Mutations in a minibinder designed against a ribonuclease P protein

Target, the ribonuclease P protein component of a Bacteroidales bacterium: MDFGFPKHEKVCFKKDIDALLESGDVVFRYPLRVLYRNNTGSECHRALFTVPKKSFKRAVVRNLLKRRMREAYRHLKHLLGGEPFCDLMFIYVAKEIKDYGSIFSKMGEILVKIAGSGTKGNDLPAADAAEVL

Starting design, a 93-residue minibinder: QKRSEEEQDELKQIAYEFLETRIKREKELAKSKKEYRRASEEMYREAEEIIDLILKTNISIEELRELARKAQKFKSNSEGIRFLRENVEKLLQ

Co-folded model of the target and the binder:
């Protein structure tokens, strides 16, 4: 299984970021808030990861948390499956530094939920998310 | 007695889920992106305040779920949030 996170799987254009902020649907699993949009016309799922400066003033901490989210996503993104392809914005909302295991677990729950919203009646079983943990 | 981190996170989850439902409604009501963004930022600030209050109480996860469910019945975002805050504040007295 390929666990890479190459550049074409990153949301990087301003218009796509604005569309997520304007019209994205939300899945929330503390400490993660995720905005997503299905049917983007992209050839793959794309993601970006944010940590608010007002929550963590030190860049080293923000980069640590972004790295934890990216690493979890690399390993769990297969749960999104194929079409419809979506854009996702992950927002870290906690005021404390959660460990990798906690972020990984909640990321799995989020991605299963998002995959289910794109293919009505074909929800991924919760066991698949738990096994990846 | 002290709560586990898992219990605290579940209480936070309940409070944030309540507020996400209100924020979704606010997106439909807002007249501009700027108004929506301002309103959603205020609602997240209110969620943090309510969570701080919740963690000072002895409310159980099930009690908070029921309270949030009642708060969701209000049509007005401000009335629902006020109901939740006031009932949590009652537990501190």
């Amino acid at each position: 299984m390929d666990f890479g996170f190459p550049k074409h799987e990153k949301v990087c254009f301003k218009k796509d970021i604005d569309a997520l902020l304007e019209s994205g649907d939300v899945v929330f699993r503390y400490p993660l808030r995720v905005l997503y949009r299905n049917n983007t016309g992209s050839e793959c799922h794309r993601a970006l990861f944010t940590v608010p400066k007002k929550s963590f003033k030190r860049a080293v901490v923000r980069n640590l948390l972004k790295r934890r989210m990216r690493e979890a996503y690399r390993h769990l993104k297969h749960l999104l499956g194929g079409e419809p392809f979506c854009d996702l914005m992950f927002i870290y909302v906690a005021k404390e530094i959660k460990d990798y295991g906690s972020i990984f677990s909640k990321m799995g729950e989020i991605l299963v939920k998002i995959a289910g919203s794109g293919t009505k009646g074909n929800d991924l079983p919760a066991a698949d998310a738990a096994e990846v943990l | 007695q002290k709560r586990s981190e898992e219990e605290q996170d579940e209480l936070k989850q309940i409070a944030y889920e309540f507020l996400e439902t209100r924020i979704k409604r606010e997106k439909e009501l807002a007249k501009s992106k700027k108004e929506y963004r301002r309103a959603s930022e205020e609602m997240y600030r209110e969620a943090e305040e309510i969570i701080d209050l919740i963690l000072k109480t002895n409310i159980s996860i099930e009690e908070l779920r029921e309270l949030a469910r009642k708060a969701q019945k209000f049509k007005s975002n401000s009335e629902g949030i006020r109901f939740l805050r006031e009932n949590v504040e009652k537990l501190l007295q």

The site centred on the target strand running from Asp25 to Arg29, where Val26, Phe28 and the adjoining loop residue Tyr30 offered a largely nonpolar surface. Charged target residues bordered it, including Glu22, Arg33, Glu96 and Lys98. Helix 1 of the binder lay along this strand, while helix 2 reached target Glu22, Arg33 and Lys95.

All structures and outcomes described here were computed, and none was measured. Each variant was made from, and compared with, the best design up to that point, termed the reference.

(1) Binding after K12R and I23V, both in helix 1, was predicted to be weaker. Binder Arg12 kept the lysine's hydrogen bond and packing with target Tyr30, but lost the salt bridge to target Glu96 and lay near the positive Lys98. The shorter Val23 gave up a marginal contact with target Arg33. Charge repulsion may have contributed, although the two mutations were not separated.

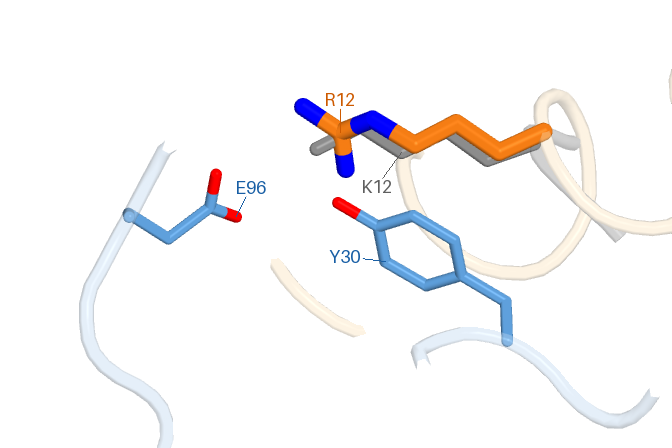
K12R near target Tyr30 and Glu96, with the old side chain in gray, the new one in orange and target residues in blue. Throughout, dashed lines are the polar contacts of just the one model drawn; the description keeps to bonds found in a majority of the models.

(2) The variant carrying K33P and R37Y in helix 2 was modelled as a weaker binder. Pro33 rested against target Glu22 as the lysine had, and Tyr37 met target Leu21, whereas Arg37 had lacked a stable partner. Further contacts appeared, including a salt bridge from binder Glu41 to target Lys54, so the contacts did not explain the decline.

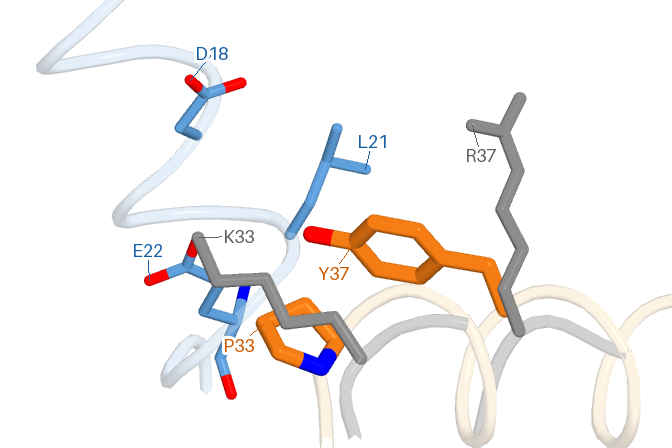
R37Y and K33P with target Asp18, Leu21 and Glu22.

(3) With K33P alone, the computed interface was about as favorable as that of the reference. Packing against target Glu22 persisted, and binder Arg37 formed a salt bridge with target Asp18. This pointed to R37Y as the likely liability in the preceding pair. The starting design remained the reference.

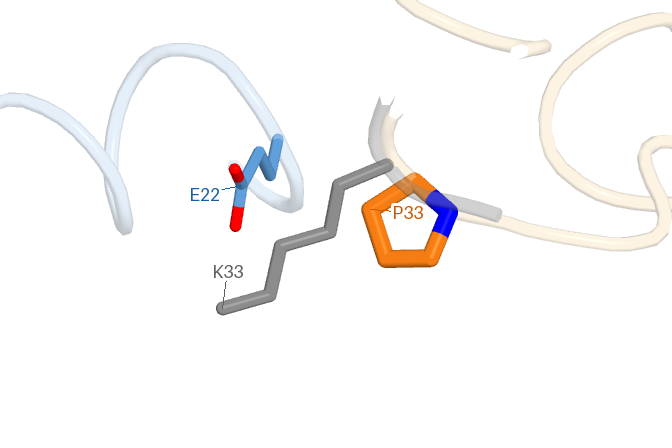
K33P beside target Glu22, with the old binder superimposed on the new pose.

(4) Introduced into helix 1, Y16M was roughly neutral for predicted binding. Methionine covered target Phe28 and Tyr30, as the tyrosine had, and also reached Val93. Nearby, binder Leu19 and Ile23 gained packing, while the losses included the salt bridge from binder Glu20 to target Arg33. A flexible nonpolar chain could apparently stand in for the ring, but it was not retained.

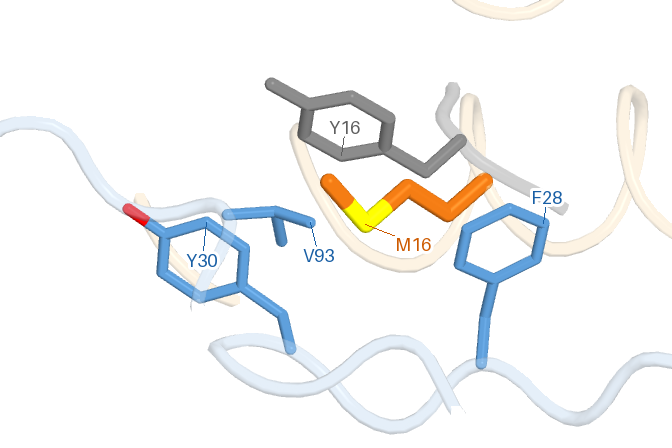
Y16M with target Phe28, Tyr30 and Val93.

(5) The combination of K27F in helix 1 and Y44D in helix 2 was predicted to be detrimental. Phe27 could not replace the lysine's hydrogen bond to the backbone of target Gly24, and only grazed target Arg33. Asp44 lost the tyrosine's packing and hydrogen bond with that arginine, despite its complementary charge, and the binder shifted on the target. Either loss could have been responsible.

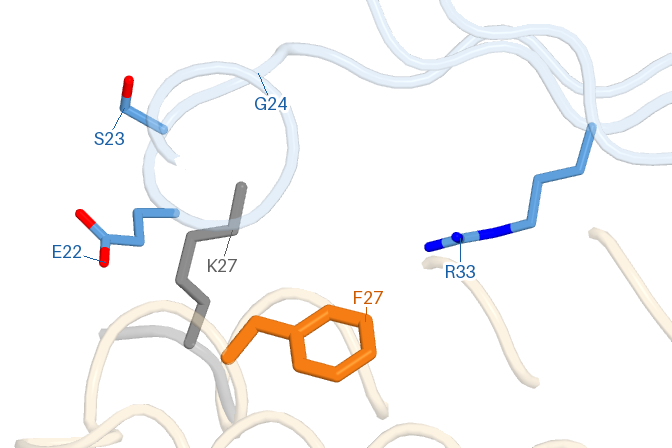
K27F with target Glu22, Ser23, Gly24 and Arg33.

(6) For D9T in helix 1 with E48R in helix 2, expected affinity fell far below that of the reference. Binder Asp9 had lain against target Tyr30 and paired with Lys98, while binder Glu48 had paired with target Lys95. The variant could not be placed reliably, plausibly because both target lysines had lost an acidic partner.

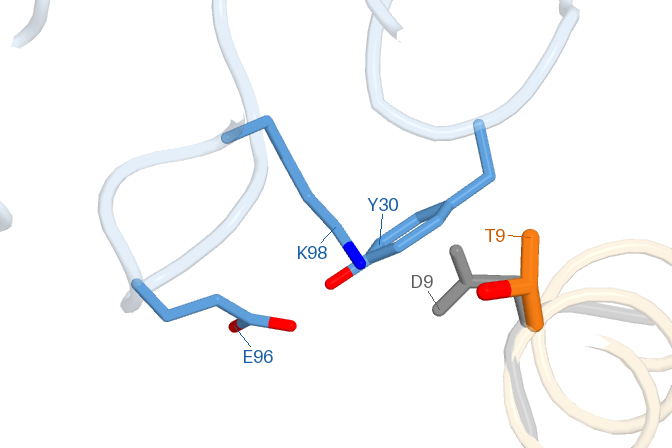
D9T superimposed on the earlier design's pose, with target Tyr30, Glu96 and Lys98.

(7) Binding after Q13K in helix 1 was predicted to be much weaker. Binder Gln13 had packed against target Phe28 and Arg29 and hydrogen-bonded to the backbone of Phe28 and Tyr30. With lysine, no dependable binding mode emerged. An amide can both donate and accept hydrogen bonds, whereas the lysine amine only donates, which probably suited this backbone poorly.

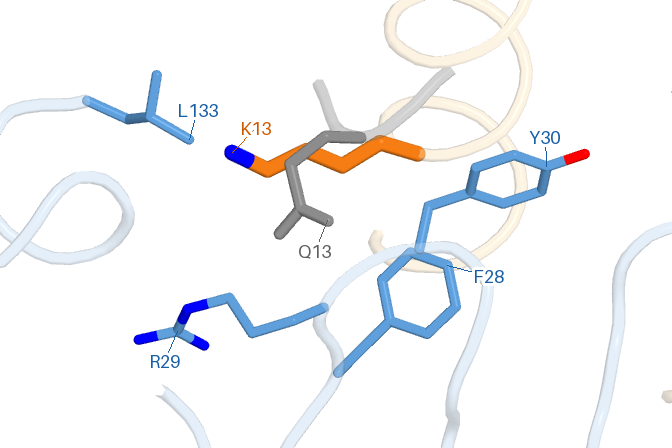
Q13K with target Phe28, Arg29 and Tyr30.

(8) The K12I variant, altered in helix 1, was modelled as a far stronger binder and became the reference. Isoleucine still packed against target Tyr30, but gave up the hydrogen bond to it and the salt bridge to target Glu96. Binder Tyr16 and Leu19 gained packing with target Val93 and Phe28, respectively, and binder Glu20 exchanged its salt bridge to target Arg33 for a hydrogen bond to the Phe28 backbone. A compact nonpolar side chain may have seated the helix better, outweighing the lost polar contacts.

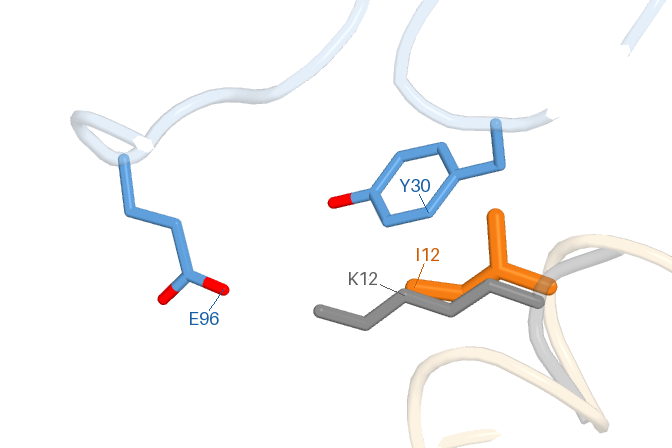
K12I with target Tyr30 and Glu96.

(9) With Q13W and K24T in helix 1, the computed interface was far worse than that of the new reference. Threonine removed a positive charge that had sat near target Lys113, but tryptophan removed the amide that had bonded to the target backbone at Phe28 and Tyr30. The binder's placement became uncertain. Loss of Gln13 was a plausible cause, given variant 7, although K24T was not tested alone.

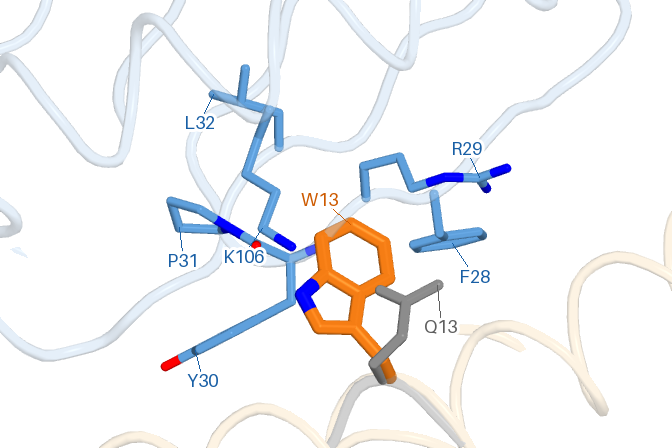
Q13W superimposed on the earlier design's pose, with target residues including Phe28, Arg29, Tyr30 and Pro31.

(10) Introduced into helix 2, Y44S left predicted binding about the same and was not kept. Binder Tyr44 had packed against target Phe28 and Arg33, whereas serine hydrogen-bonded to the arginine. Binder Tyr36 gained contact with target Ser23, and binder Arg37 lost its salt bridge to target Glu22. The gains and losses appeared to balance.

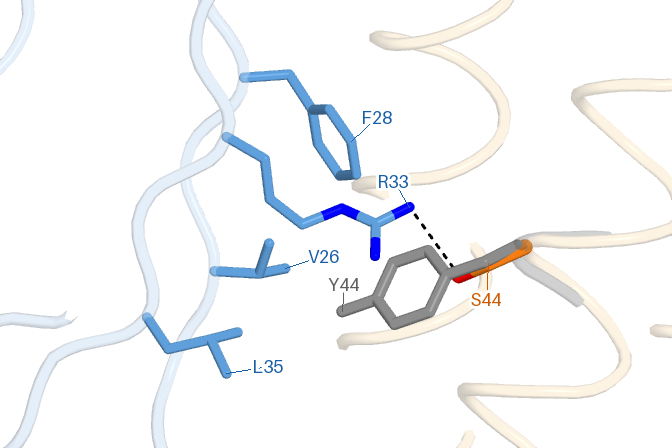
Y44S with target Val26, Phe28, Arg33 and Leu35.

(11) Together, R37E and E48M in helix 2 were predicted to be highly detrimental. In the reference, binder Arg37 formed salt bridges with target Asp18 and Glu22 and lay against Leu21, while binder Glu48 paired with target Lys54. No well-defined complex was obtained. Placing a negative charge opposite the acidic target helix probably hurt, as might removing the charge at position 48.

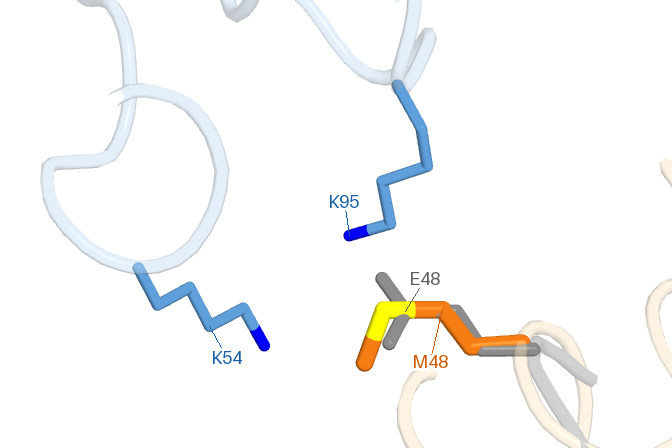
E48M superimposed on the earlier design's pose, with target Lys54 and Lys95.

(12) For I23E in helix 1 with R37F in helix 2, expected affinity declined steeply. Glutamate put a charge where binder Ile23 had met the nonpolar target Val26, and phenylalanine could not reproduce the arginine's salt bridges to target Asp18 and Glu22. Either mismatch might explain why the variant had no reliable placement.

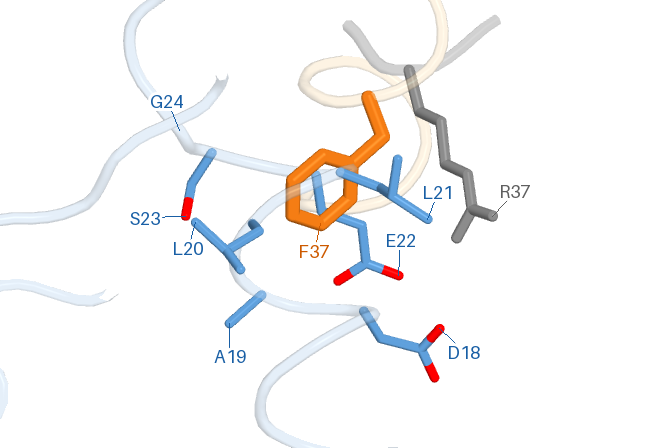
R37F superimposed on the earlier design's pose, with the target segment from Asp18 to Gly24.

(13) Binding after K27T in helix 1 and E48Y in helix 2 was predicted to be much weaker. Binder Lys27 had hydrogen-bonded to the backbone of target Ser23 and paired with Asp25, and binder Glu48 had paired with target Lys54. Neither replacement could form a salt bridge, which may have mattered, but the model was too uncertain to assign new contacts.

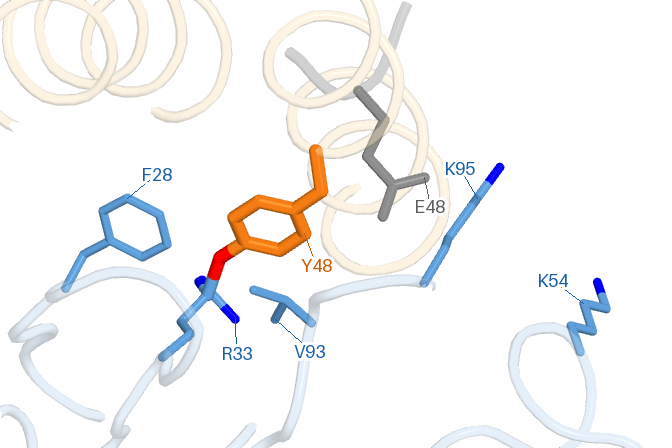
E48Y with target Phe28, Arg33, Lys54, Val93 and Lys95.

(14) The variant with Q13Y in helix 1 and K33N in helix 2 was modelled as a far weaker binder. It lacked the glutamine that had bonded to the target backbone and the lysine that had leaned on target Glu22, and its orientation was unresolved. Because binder position 33 had tolerated proline, while other Gln13 replacements had also fared badly, Q13Y seemed the likelier cause.

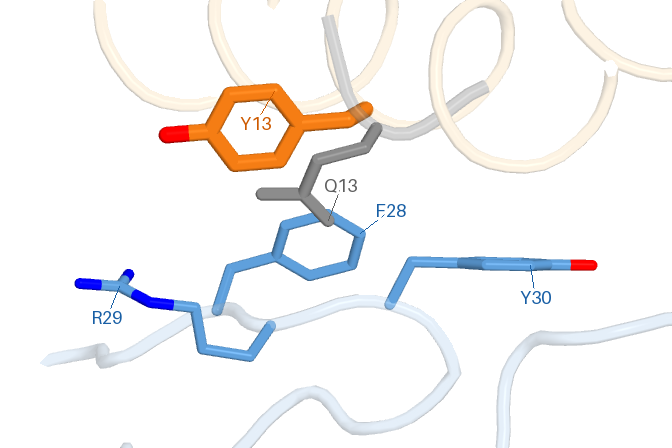
Q13Y with target Phe28, Arg29 and Tyr30.

(15) With I12F in helix 1 and Y36H in helix 2, the computed interface was much less favorable. Phe12 still packed against target Tyr30, but binder Leu19 lost contact with target Phe28. His36 only brushed target Glu22 and Ser23, whereas the tyrosine had rested against Glu22. Extra bulk at position 12, looser packing at position 36, or both could have been responsible.

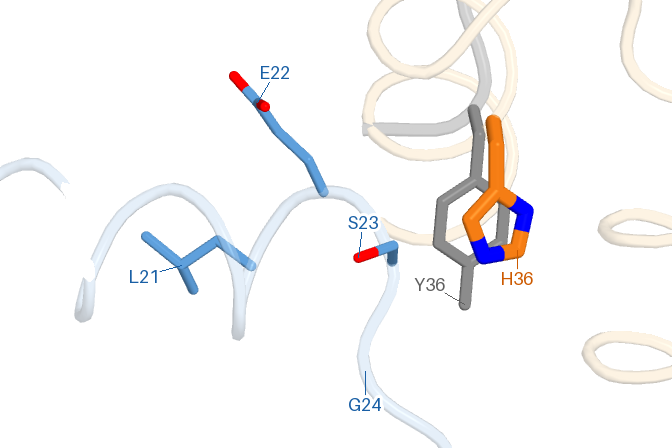
Y36H with target Leu21, Glu22, Ser23 and Gly24.

(16) Introduced together into helix 2, K33P and Y44F improved predicted binding, and both joined K12I in the reference. Pro33 preserved the contact with target Glu22. Phe44 kept the tyrosine's packing against target Phe28 and Arg33 and added Val93. Binder Glu41 gained a salt bridge to target Arg33, and binder Tyr36 replaced Lys27 in packing against target Ser23. Removing the hydroxyl may have let the ring fit this nonpolar patch better. K33P had been neutral in the starting design, but Y44F was not tested alone, so the gain belonged to the pair.

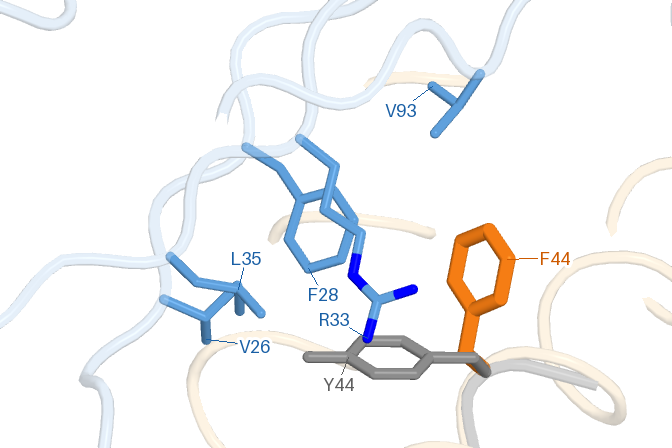
Y44F with target Val26, Phe28, Arg33, Leu35 and Val93.

(17) The I23F mutation in helix 1 was predicted to be strongly detrimental. Binder Ile23 had packed against target Val26, and the variant yielded no trustworthy complex. Since both side chains are hydrophobic, the size or shape of the ring was the probable difficulty.

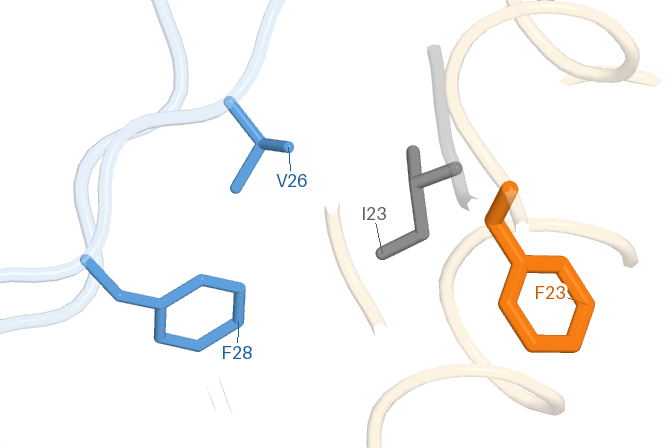
I23F superimposed on the earlier design's pose, with target Val26 and Phe28.

(18) For F44W in helix 2, expected affinity dropped sharply from that of the reference. Tryptophan contacted the same target residues, Phe28, Arg33 and Val93. The salt bridge from binder Glu41 to target Arg33 disappeared, although one formed between binder Glu48 and target Lys54. The larger ring may have crowded the site, but these exchanges alone did not explain so large a decline.

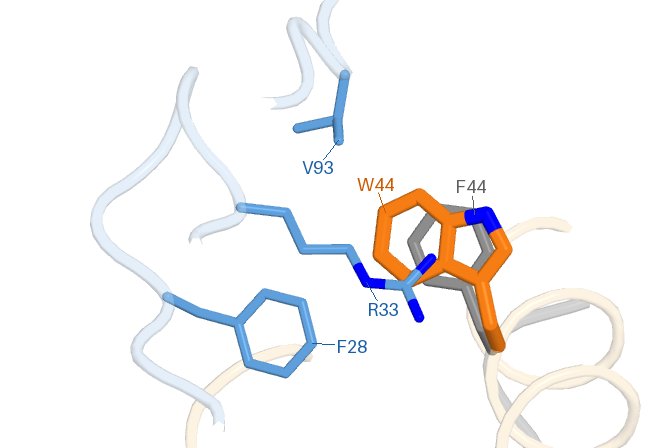
F44W with target Phe28, Arg33 and Val93.

(19) Binding after L19M and E20G in helix 1 was predicted to be about the same, and neither mutation was adopted. Met19 lost the leucine's packing against target Phe28. Gly20 lost the glutamate's hydrogen bond to the Phe28 backbone and made only glancing contact with target Val26 and Phe28. The contacts did not reveal why these losses were tolerated.

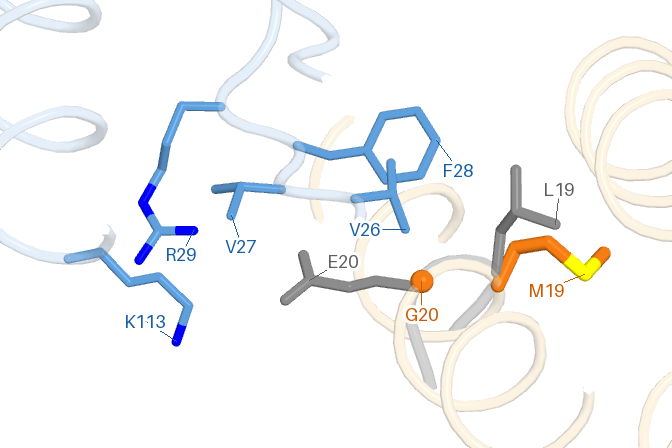
E20G and L19M with target Val26, Val27, Phe28, Arg29 and Lys113.

The best design overall carried K12I, K33P and Y44F. It was predicted to bind far better than the starting design, and its interface was modelled with confidence.

Final sequence: QKRSEEEQDELIQIAYEFLETRIKREKELAKSPKEYRRASEEMFREAEEIIDLILKTNISIEELRELARKAQKFKSNSEGIRFLRENVEKLLQ

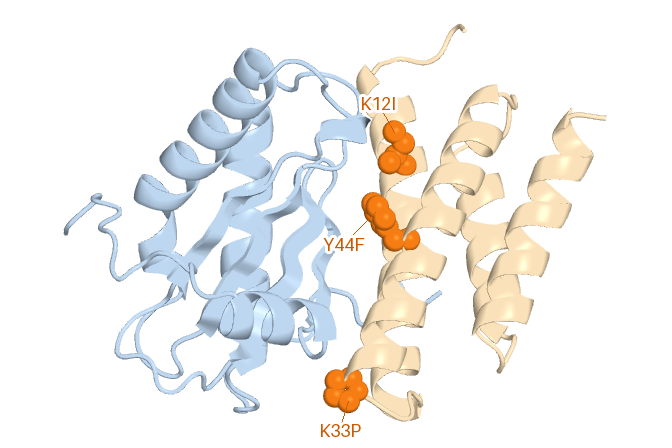
The whole final complex, with the target in pale blue, the binder in pale orange and side chains that differ from the start as orange spheres.

Taken together, the predictions favored a binder that covered target Val26, Phe28, Tyr30 and Val93 with nonpolar side chains of moderate size while hydrogen-bonding to the target backbone. In helix 1, the clearest preferences were for isoleucine at position 12 against target Tyr30, glutamine at 13 for the backbone bonds, and isoleucine at 23 against target Val26. Position 16 accepted tyrosine or methionine, and positions 19 and 20 tolerated a joint replacement. In helix 2, phenylalanine at 44 did best, in combination with proline at 33.

Around this core, the predictions favored complementary charges, although that evidence came from paired mutations. Binder Asp9 faced target Lys98, binder Lys27 faced target Asp25, and binder Arg37 faced target Asp18 and Glu22. Binder Tyr36 added packing against target Glu22 and Ser23. The changes to avoid, by these predictions, were replacing Gln13, enlarging position 23 to phenylalanine or position 44 to tryptophan, keeping a positive charge at position 12 and, less certainly, removing the binder's charges at positions 9, 27 and 37.